Interviewer: The starting design is a 63-residue minibinder against an SRPBCC family protein. How does it sit?

Target: MAVLNVHERWIPATPEQVGALIDALAGDDDPLWPYPAWPRMRFDQGLRVGSRGGHGPIGYTVAAYVPGQWVRFRFSAPRGFEGFHEFTVESDEPGSTVLRHVIAMRLHGTARFAWPLVFRWLHDTLIEDCLNRALHAFRPDDGDHRKMTAHVRMLRRLTSQTAARGEAAGGGAGISSGPGRG

Starting binder: GPYYTEEALREYFKIAVRLMFKLNPNLNEEEKRKVFRAFKALFKDLFGIDLKDDEELFREILQ

The predicted pose of the binder on its target:
Amino acid sequence: MAVLNVHERWIPATPEQVGALIDALAGDDDPLWPYPAWPRMRFDQGLRVGSRGGHGPIGYTVAAYVPGQWVRFRFSAPRGFEGFHEFTVESDEPGSTVLRHVIAMRLHGTARFAWPLVFRWLHDTLIEDCLNRALHAFRPDDGDHRKMTAHVRMLRRLTSQTAARGEAAGGGAGISSGPGRG
Amino acid sequence: GPYYTEEALREYFKIAVRLMFKLNPNLNEEEKRKVFRAFKALFKDLFGIDLKDDEELFREILQ
């Protein structure tokens, strides 16, 4: 079973600013990874190629790293996940940068059922949390931002209930909602 | 061998089951227990560890 899963967000920042988020992954002050709602991402030698790590029981090694631009992780756990996931930074236009996350893999055995039933939803929720953190890192702070943030959280709760009845959607909502889980 | 602890697996399992309950808010308790048992079997096959204390674990998920 082949999987291509893509999440992306336009960030109001320079490629260098967004690239710095990739370089800080799994570090002491990781601005991108949504700890403590999700298990911390850790590696035994940081983002060095060949470094081993993951988050929680999900294991992977650093397969490629170009500072400020690209990091690729090859899966080592769970069983039957054969492939990679990666973050990339792409220039769009002045003041706008695309942060993208990709999974490209083949699934074997039990993983063929585990992905569509469980791990896709966990992944979609986690990555949308990452992308929301990236977006919030570069938004100007003003008085109306709090009201908008609360409004967005409420909408995510409602859409999470709708998404549970349909196939769609990014997994943000409520206490257990994806990116807006909180 | 795994670089994670049984505690890390237990926490991740709770996140997974809670997300499924959130995505399916109309499940009754019998249906929730079926989902819980199915996810345990799936995690045991994928990670090779059988999480203990089912009733306590299920109760923690519902919190």

Designer: All structures and binding outcomes here are computed predictions, with nothing measured experimentally. The binder lays two helices over a largely nonpolar surface. From helix 1, its Tyr12 reaches the target's Pro39, Pro57, Ile58, Phe119 and Leu122. Helix 2 runs past the target's Val118 and Phe119 toward the loop carrying Pro78 and Arg79. Each mutant is compared with the baseline, the best design so far.

Interviewer: What does D45T do in helix 2?

Designer: It is expected to reduce affinity, so the baseline stays. The binder's Asp45 hydrogen-bonds to target Thr110 and has a backbone hydrogen bond with target Arg79. Threonine merely touches Thr110. The pose shifts, and the binder's neighboring Leu46 loses its own backbone bond to Arg79, so the cost may extend beyond the edited residue.

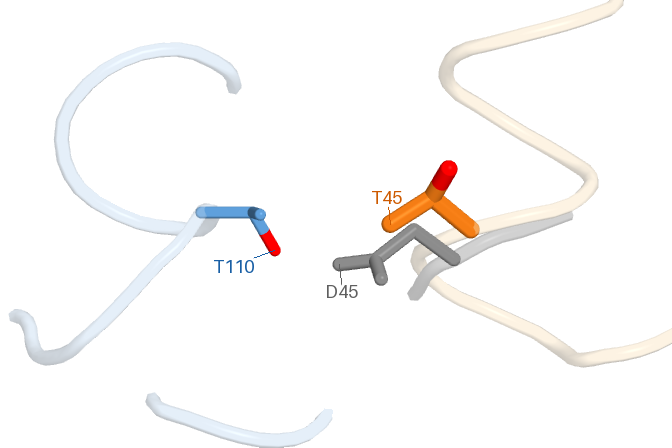
D45T beside target Thr110, with the old side chain in gray, the new in orange and the target's residues in blue. Here and below, any dashes link polar atoms that lie close in one sampled model; some don't hold up in repeat predictions, and the text doesn't count them.

Interviewer: And I15L, in helix 1?

Designer: That edit is expected to enhance affinity, and it joins the baseline. Both isomers rest against target Trp38, though the pose shifts. Leucine branches farther from the backbone and generally suits a helix better, which may explain the gain.

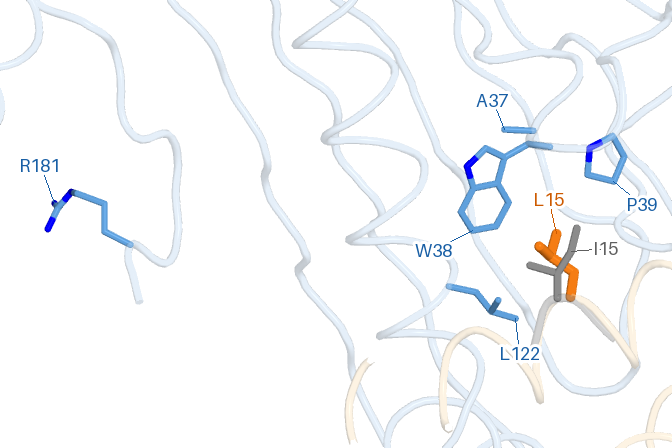
I15L with target Ala37, Trp38, Pro39 and Leu122.

Interviewer: How does F43L fare?

Designer: A large reduction in affinity is expected, so Phe43 stays. Its ring extends from binder helix 2 to the target's Val118 and Phe119. With leucine, no reliable pose emerges, suggesting that a smaller nonpolar side chain cannot replace the broad ring.

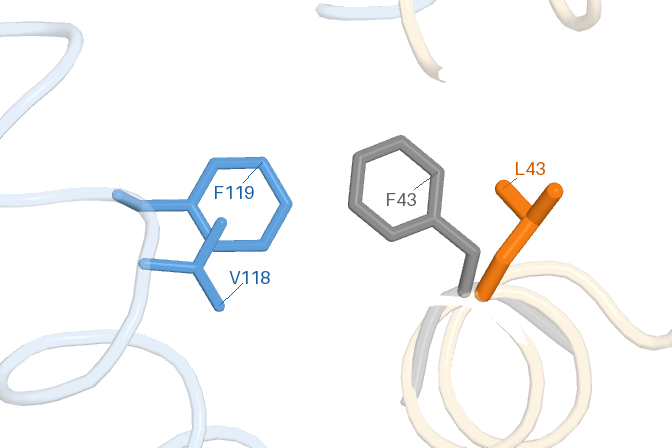
F43L laid onto the baseline pose, by target Val118 and Phe119.

Interviewer: What about F39I, a turn earlier in that helix?

Designer: This one is expected to enhance affinity greatly and is carried forward. Phenylalanine and isoleucine both meet target Val118, so the contacts alone don't explain it. Perhaps the more compact side chain fits that small nonpolar patch more comfortably.

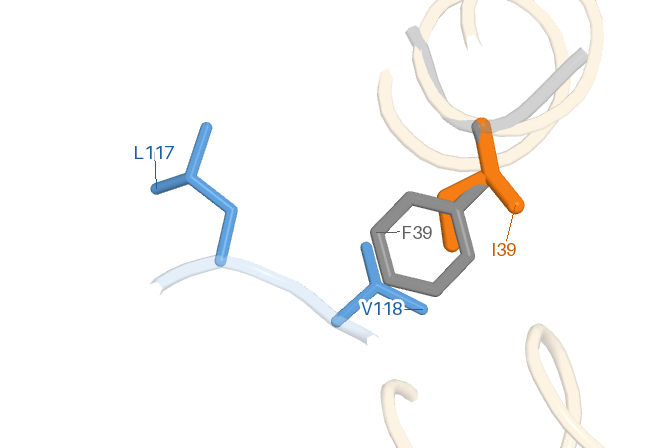
F39I near target Leu117 and Val118.

Interviewer: What happens with L46A?

Designer: Expected affinity is about unchanged, and the baseline keeps leucine. From helix 2, Leu46 touches the target's Pro78, Thr110, Ala111 and Phe119. Alanine retains only Phe119 among these, the pose shifts, and binder Asp45 loses its hydrogen bond to Thr110. However, the backbone bond from position 46 to target Arg79 survives, and it may matter more than side-chain bulk.

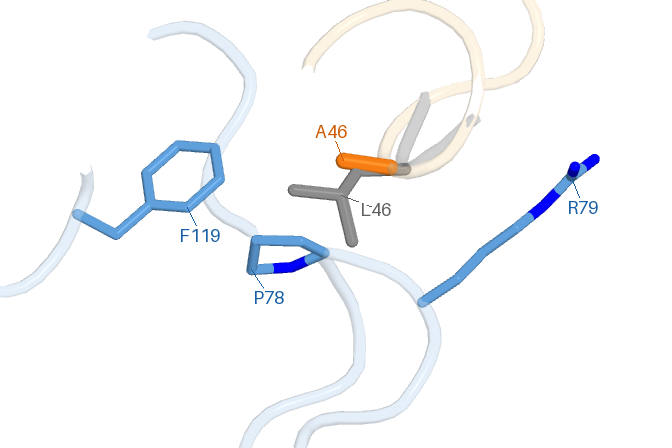
L46A with target Pro78, Arg79 and Phe119, the old binder laid onto the new pose.

Interviewer: And A8S, in helix 1?

Designer: No real change in affinity is expected, so it isn't adopted. The binder's Ala8 grazes target Gly56 and Pro57. Serine makes fuller contact with Gly56, to no evident benefit.

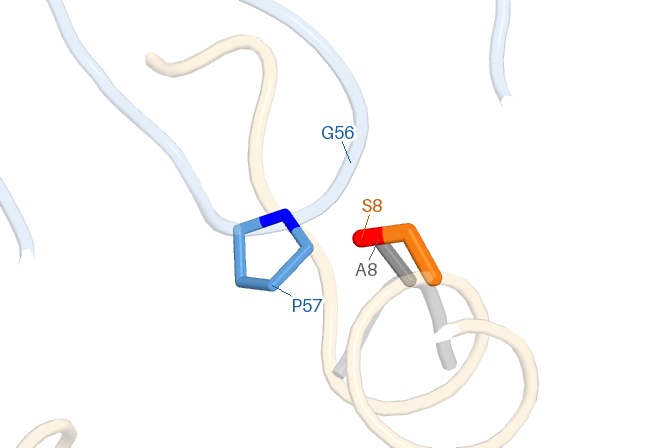
A8S beside target Gly56 and Pro57.

Interviewer: What comes of A16E?

Designer: It is expected to reduce affinity sharply and is dropped. Ala16, in binder helix 1, sits against target Leu122, a nonpolar neighbor that probably leaves little accommodation for a longer, charged group. The mutant adopts a different pose, where glutamate forms a salt bridge with target Arg72 but lies near the like charge of target Glu86.

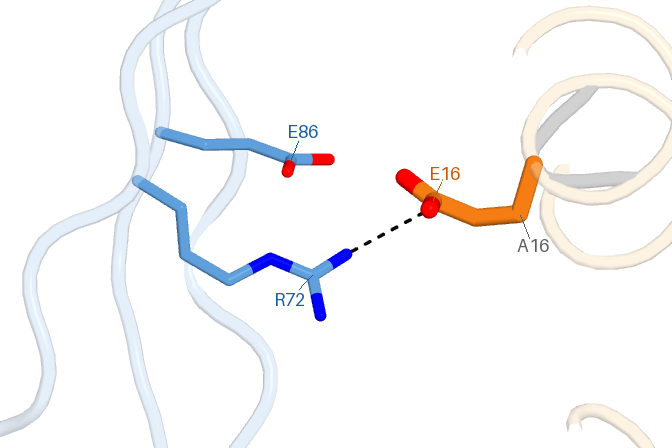
A16E with target Arg72 and Glu86, the old binder laid onto the new pose.

Interviewer: How about L9M, also in helix 1?

Designer: Reduced affinity is expected, so the baseline holds. Methionine touches target Pro57 as leucine does, but the pose shifts. Binder Tyr12 gains contact with target His55, while binder Ile39 parts from target Val118.

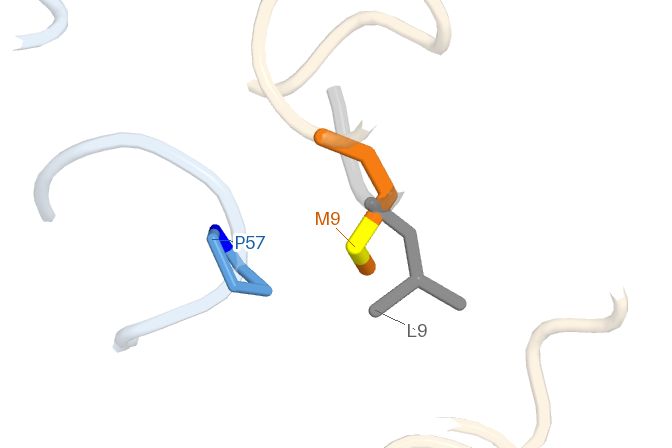
L9M next to target Pro57.

Interviewer: And L9K at the same position?

Designer: Predicted affinity stays about level, and lysine isn't kept. It also meets target Pro57, presumably through its hydrocarbon stem. Binder Ile39 again loses target Val118, so that loss alone can't explain the methionine result. In this shifted pose, binder Leu42 picks up Val118 and binder Tyr12 adds target Trp38 and His55, which may compensate.

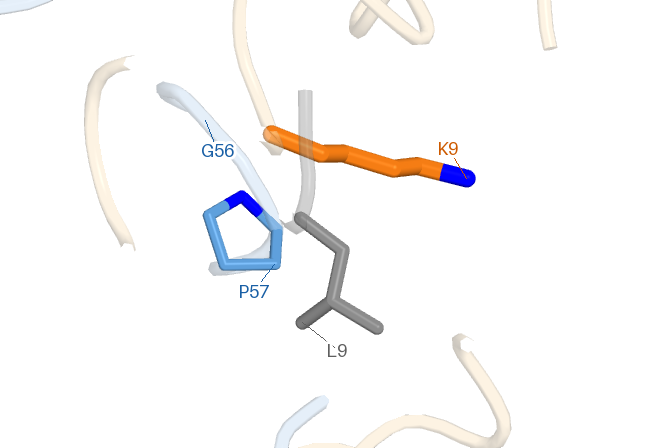
L9K by target Gly56 and Pro57.

Interviewer: What does L15Q do?

Designer: It is expected to leave affinity much the same, so Leu15 remains. Glutamine preserves the contact with target Trp38 and adds a hydrogen bond to the backbone of target Ala37, perhaps just repaying the cost of shedding water. Like leucine, it lacks isoleucine's branch beside the backbone.

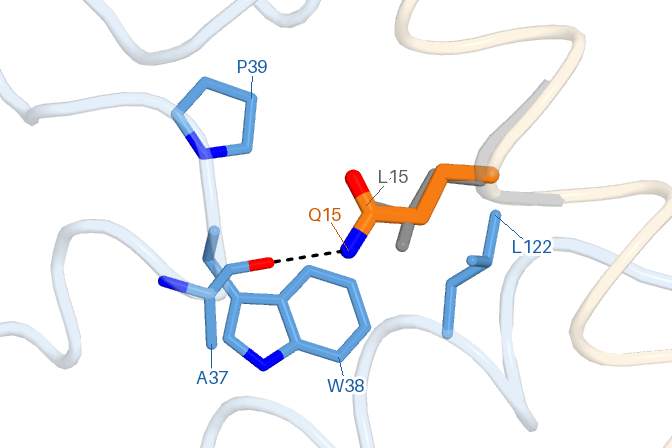
L15Q among target Ala37, Trp38, Pro39 and Leu122.

Interviewer: Where does A16W come out?

Designer: Affinity is expected to be greatly reduced, and alanine stays. The contact with target Leu122 gives way to a different pose, with tryptophan against target Arg72 and Phe84. Since charged and aromatic replacements both displace the binder, lack of room is the likely common cause.

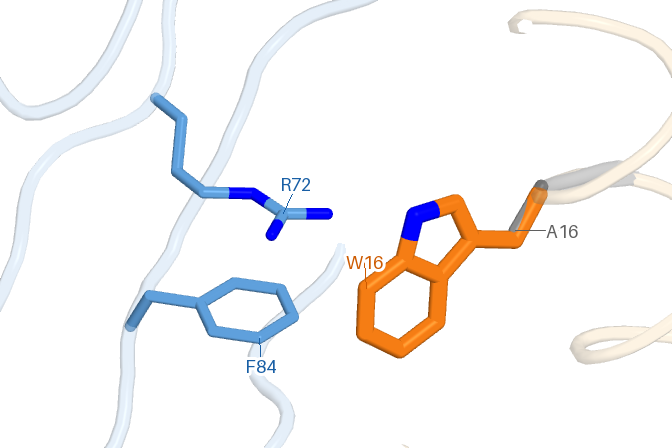
A16W with target Arg72 and Phe84, the old binder laid onto the new pose.

Interviewer: And Y12R?

Designer: This mutant is expected to reduce affinity severely and is set aside. The binder's Tyr12 nestles among the target's Pro39, Pro57, Ile58, Phe119 and Leu122, whereas the arginine mutant cannot be placed with confidence. A flexible, charged side chain probably suits this nonpolar hollow poorly.

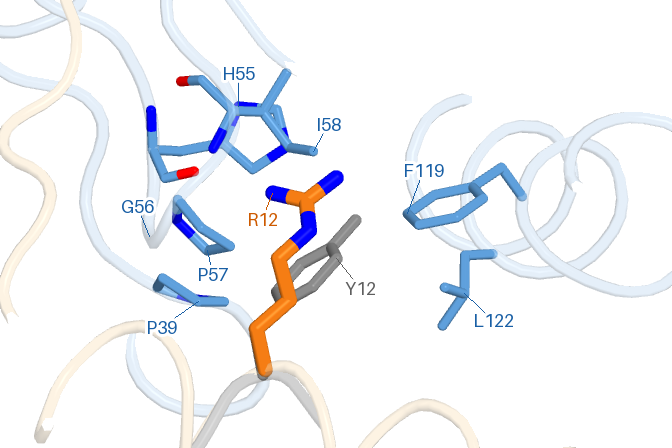
Y12R laid onto the baseline pose, amid target Pro39, Pro57, Ile58, Phe119 and Leu122.

Interviewer: What about Y3F, in the binder's opening loop?

Designer: Little difference in affinity is expected, and tyrosine is retained. It touches the target's Asp44, Arg52 and Gly53, while phenylalanine keeps only Gly53. The hydroxyl and the extra contacts seem dispensable.

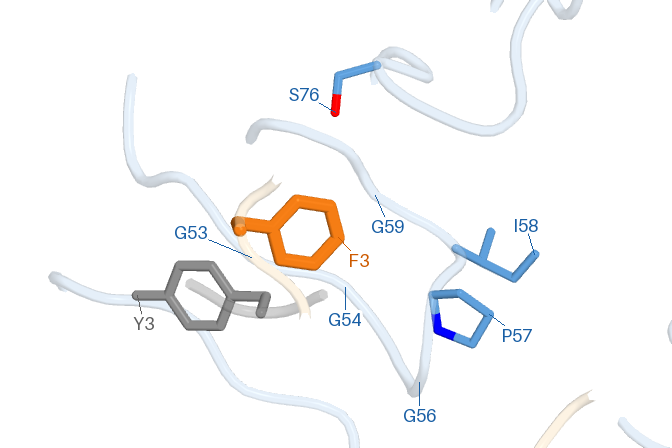
Y3F near target Gly53, Gly54, Gly56 and Pro57.

Interviewer: How does L9V compare?

Designer: Enhanced affinity is expected, making this the new baseline. Valine only brushes target Pro57, where leucine makes fuller contact. Elsewhere, the binder's Tyr4, Tyr12 and Leu15 gain the target's Ala77, His55 and Pro39, respectively. A shorter side chain may let its neighbors settle better than leucine, methionine or lysine allows.

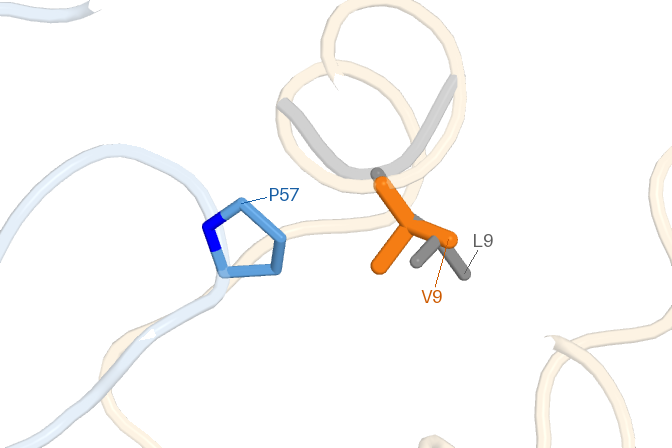
L9V beside target Pro57.

Interviewer: What does A8S do on this baseline?

Designer: Again, affinity is expected to hold steady, and alanine stays. Either residue now contacts target Gly56. The mutant adds a hydrogen bond between binder Tyr12 and target His55, a reminder that an extra bond need not bring a net gain.

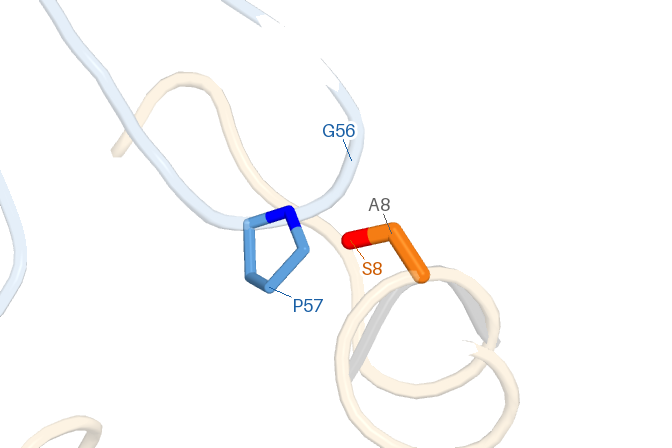
A8S with target Gly56 and Pro57.

Interviewer: And F47N, in helix 2?

Designer: The edit is expected to reduce affinity and isn't taken up. The binder's Phe47 lies against target Pro57, Pro78 and Phe119. Asparagine keeps the prolines and hydrogen-bonds to Pro57's backbone, but loses Phe119, and the binder's Tyr4, Ala8 and Leu15 also shed contacts. Lost nonpolar contact seems to outweigh even a new salt bridge from binder Asp45 to target Arg79.

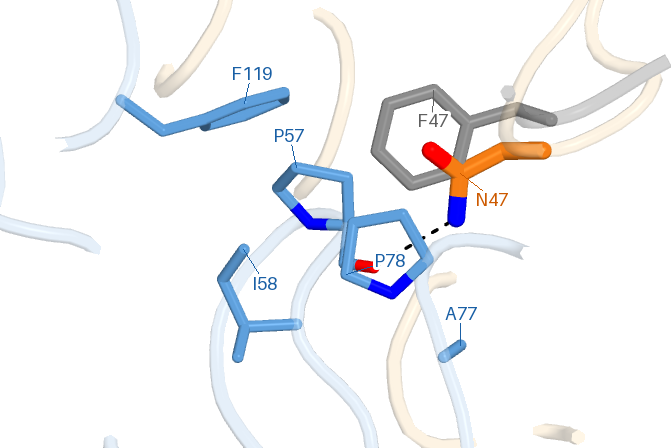
F47N among target Pro57, Pro78 and Phe119.

Interviewer: What happens with L46F?

Designer: A steep reduction in affinity is expected, so leucine remains. Phenylalanine reaches the same target residues, Pro78, Thr110, Ala111, Ala114 and Phe119, but the backbone hydrogen bond to target Arg79 disappears. The ring may prop the backbones apart, which would fit the tolerance for alanine, where that bond persists.

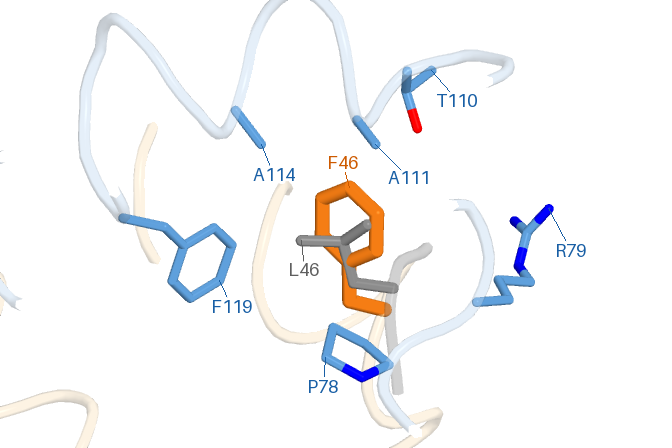
L46F with target Pro78, Arg79, Thr110, Ala111, Ala114 and Phe119.

Interviewer: How about Y12G?

Designer: It is expected to reduce affinity, and the baseline stands. Glycine gives up tyrosine's whole network, from target Trp38 to Leu122, leaving a faint touch on target Pro57 in a shifted pose. The setback is milder than with arginine, perhaps because an empty hollow costs less than a buried charge.

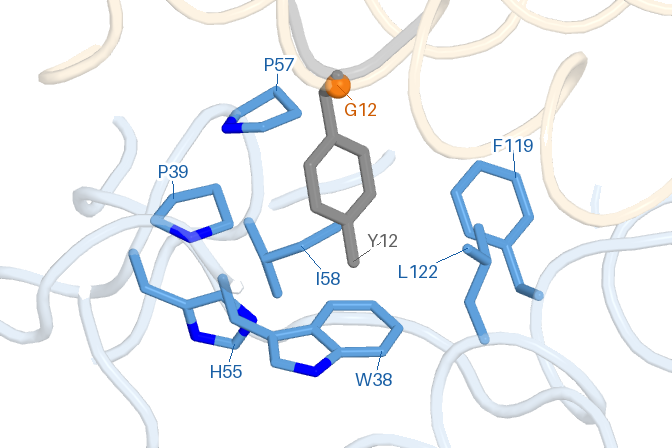
Y12G amid target Trp38, Pro39, His55, Pro57, Ile58, Phe119 and Leu122.

Interviewer: Which design comes out best overall?

Designer: The one carrying I15L, F39I and L9V. Together they are expected to enhance affinity greatly over the start, and the interface is predicted with confidence.

Final binder: GPYYTEEAVREYFKLAVRLMFKLNPNLNEEEKRKVFRAIKALFKDLFGIDLKDDEELFREILQ

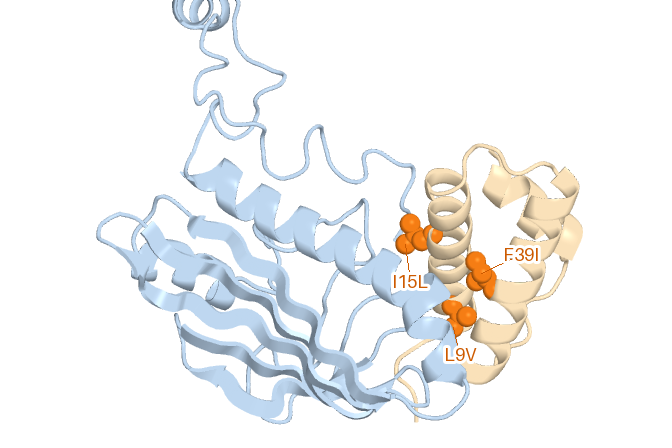
The final complex, with the target in pale blue, the binder in pale orange and the side chains from L9V, I15L and F39I as orange spheres.

Interviewer: So what does this target want from a binder?

Designer: The predictions favor an aromatic core, with binder Tyr12 in the hollow around target Pro57 and Leu122, and binder Phe43 and Phe47 against target Phe119. They also favor Asp45 in the binder, and a residue at 46, leucine or alanine, that preserves the backbone bond to target Arg79.

Around that core, the binder does best with modest side chains: valine at 9, leucine or glutamine at 15, alanine at 16 and isoleucine at 39. Positions 3 and 8 tolerate conservative edits. The changes to avoid, by these predictions, are bulk at 16, a ring at 46, methionine at 9, threonine at 45, and trading the core rings for smaller, polar or charged side chains.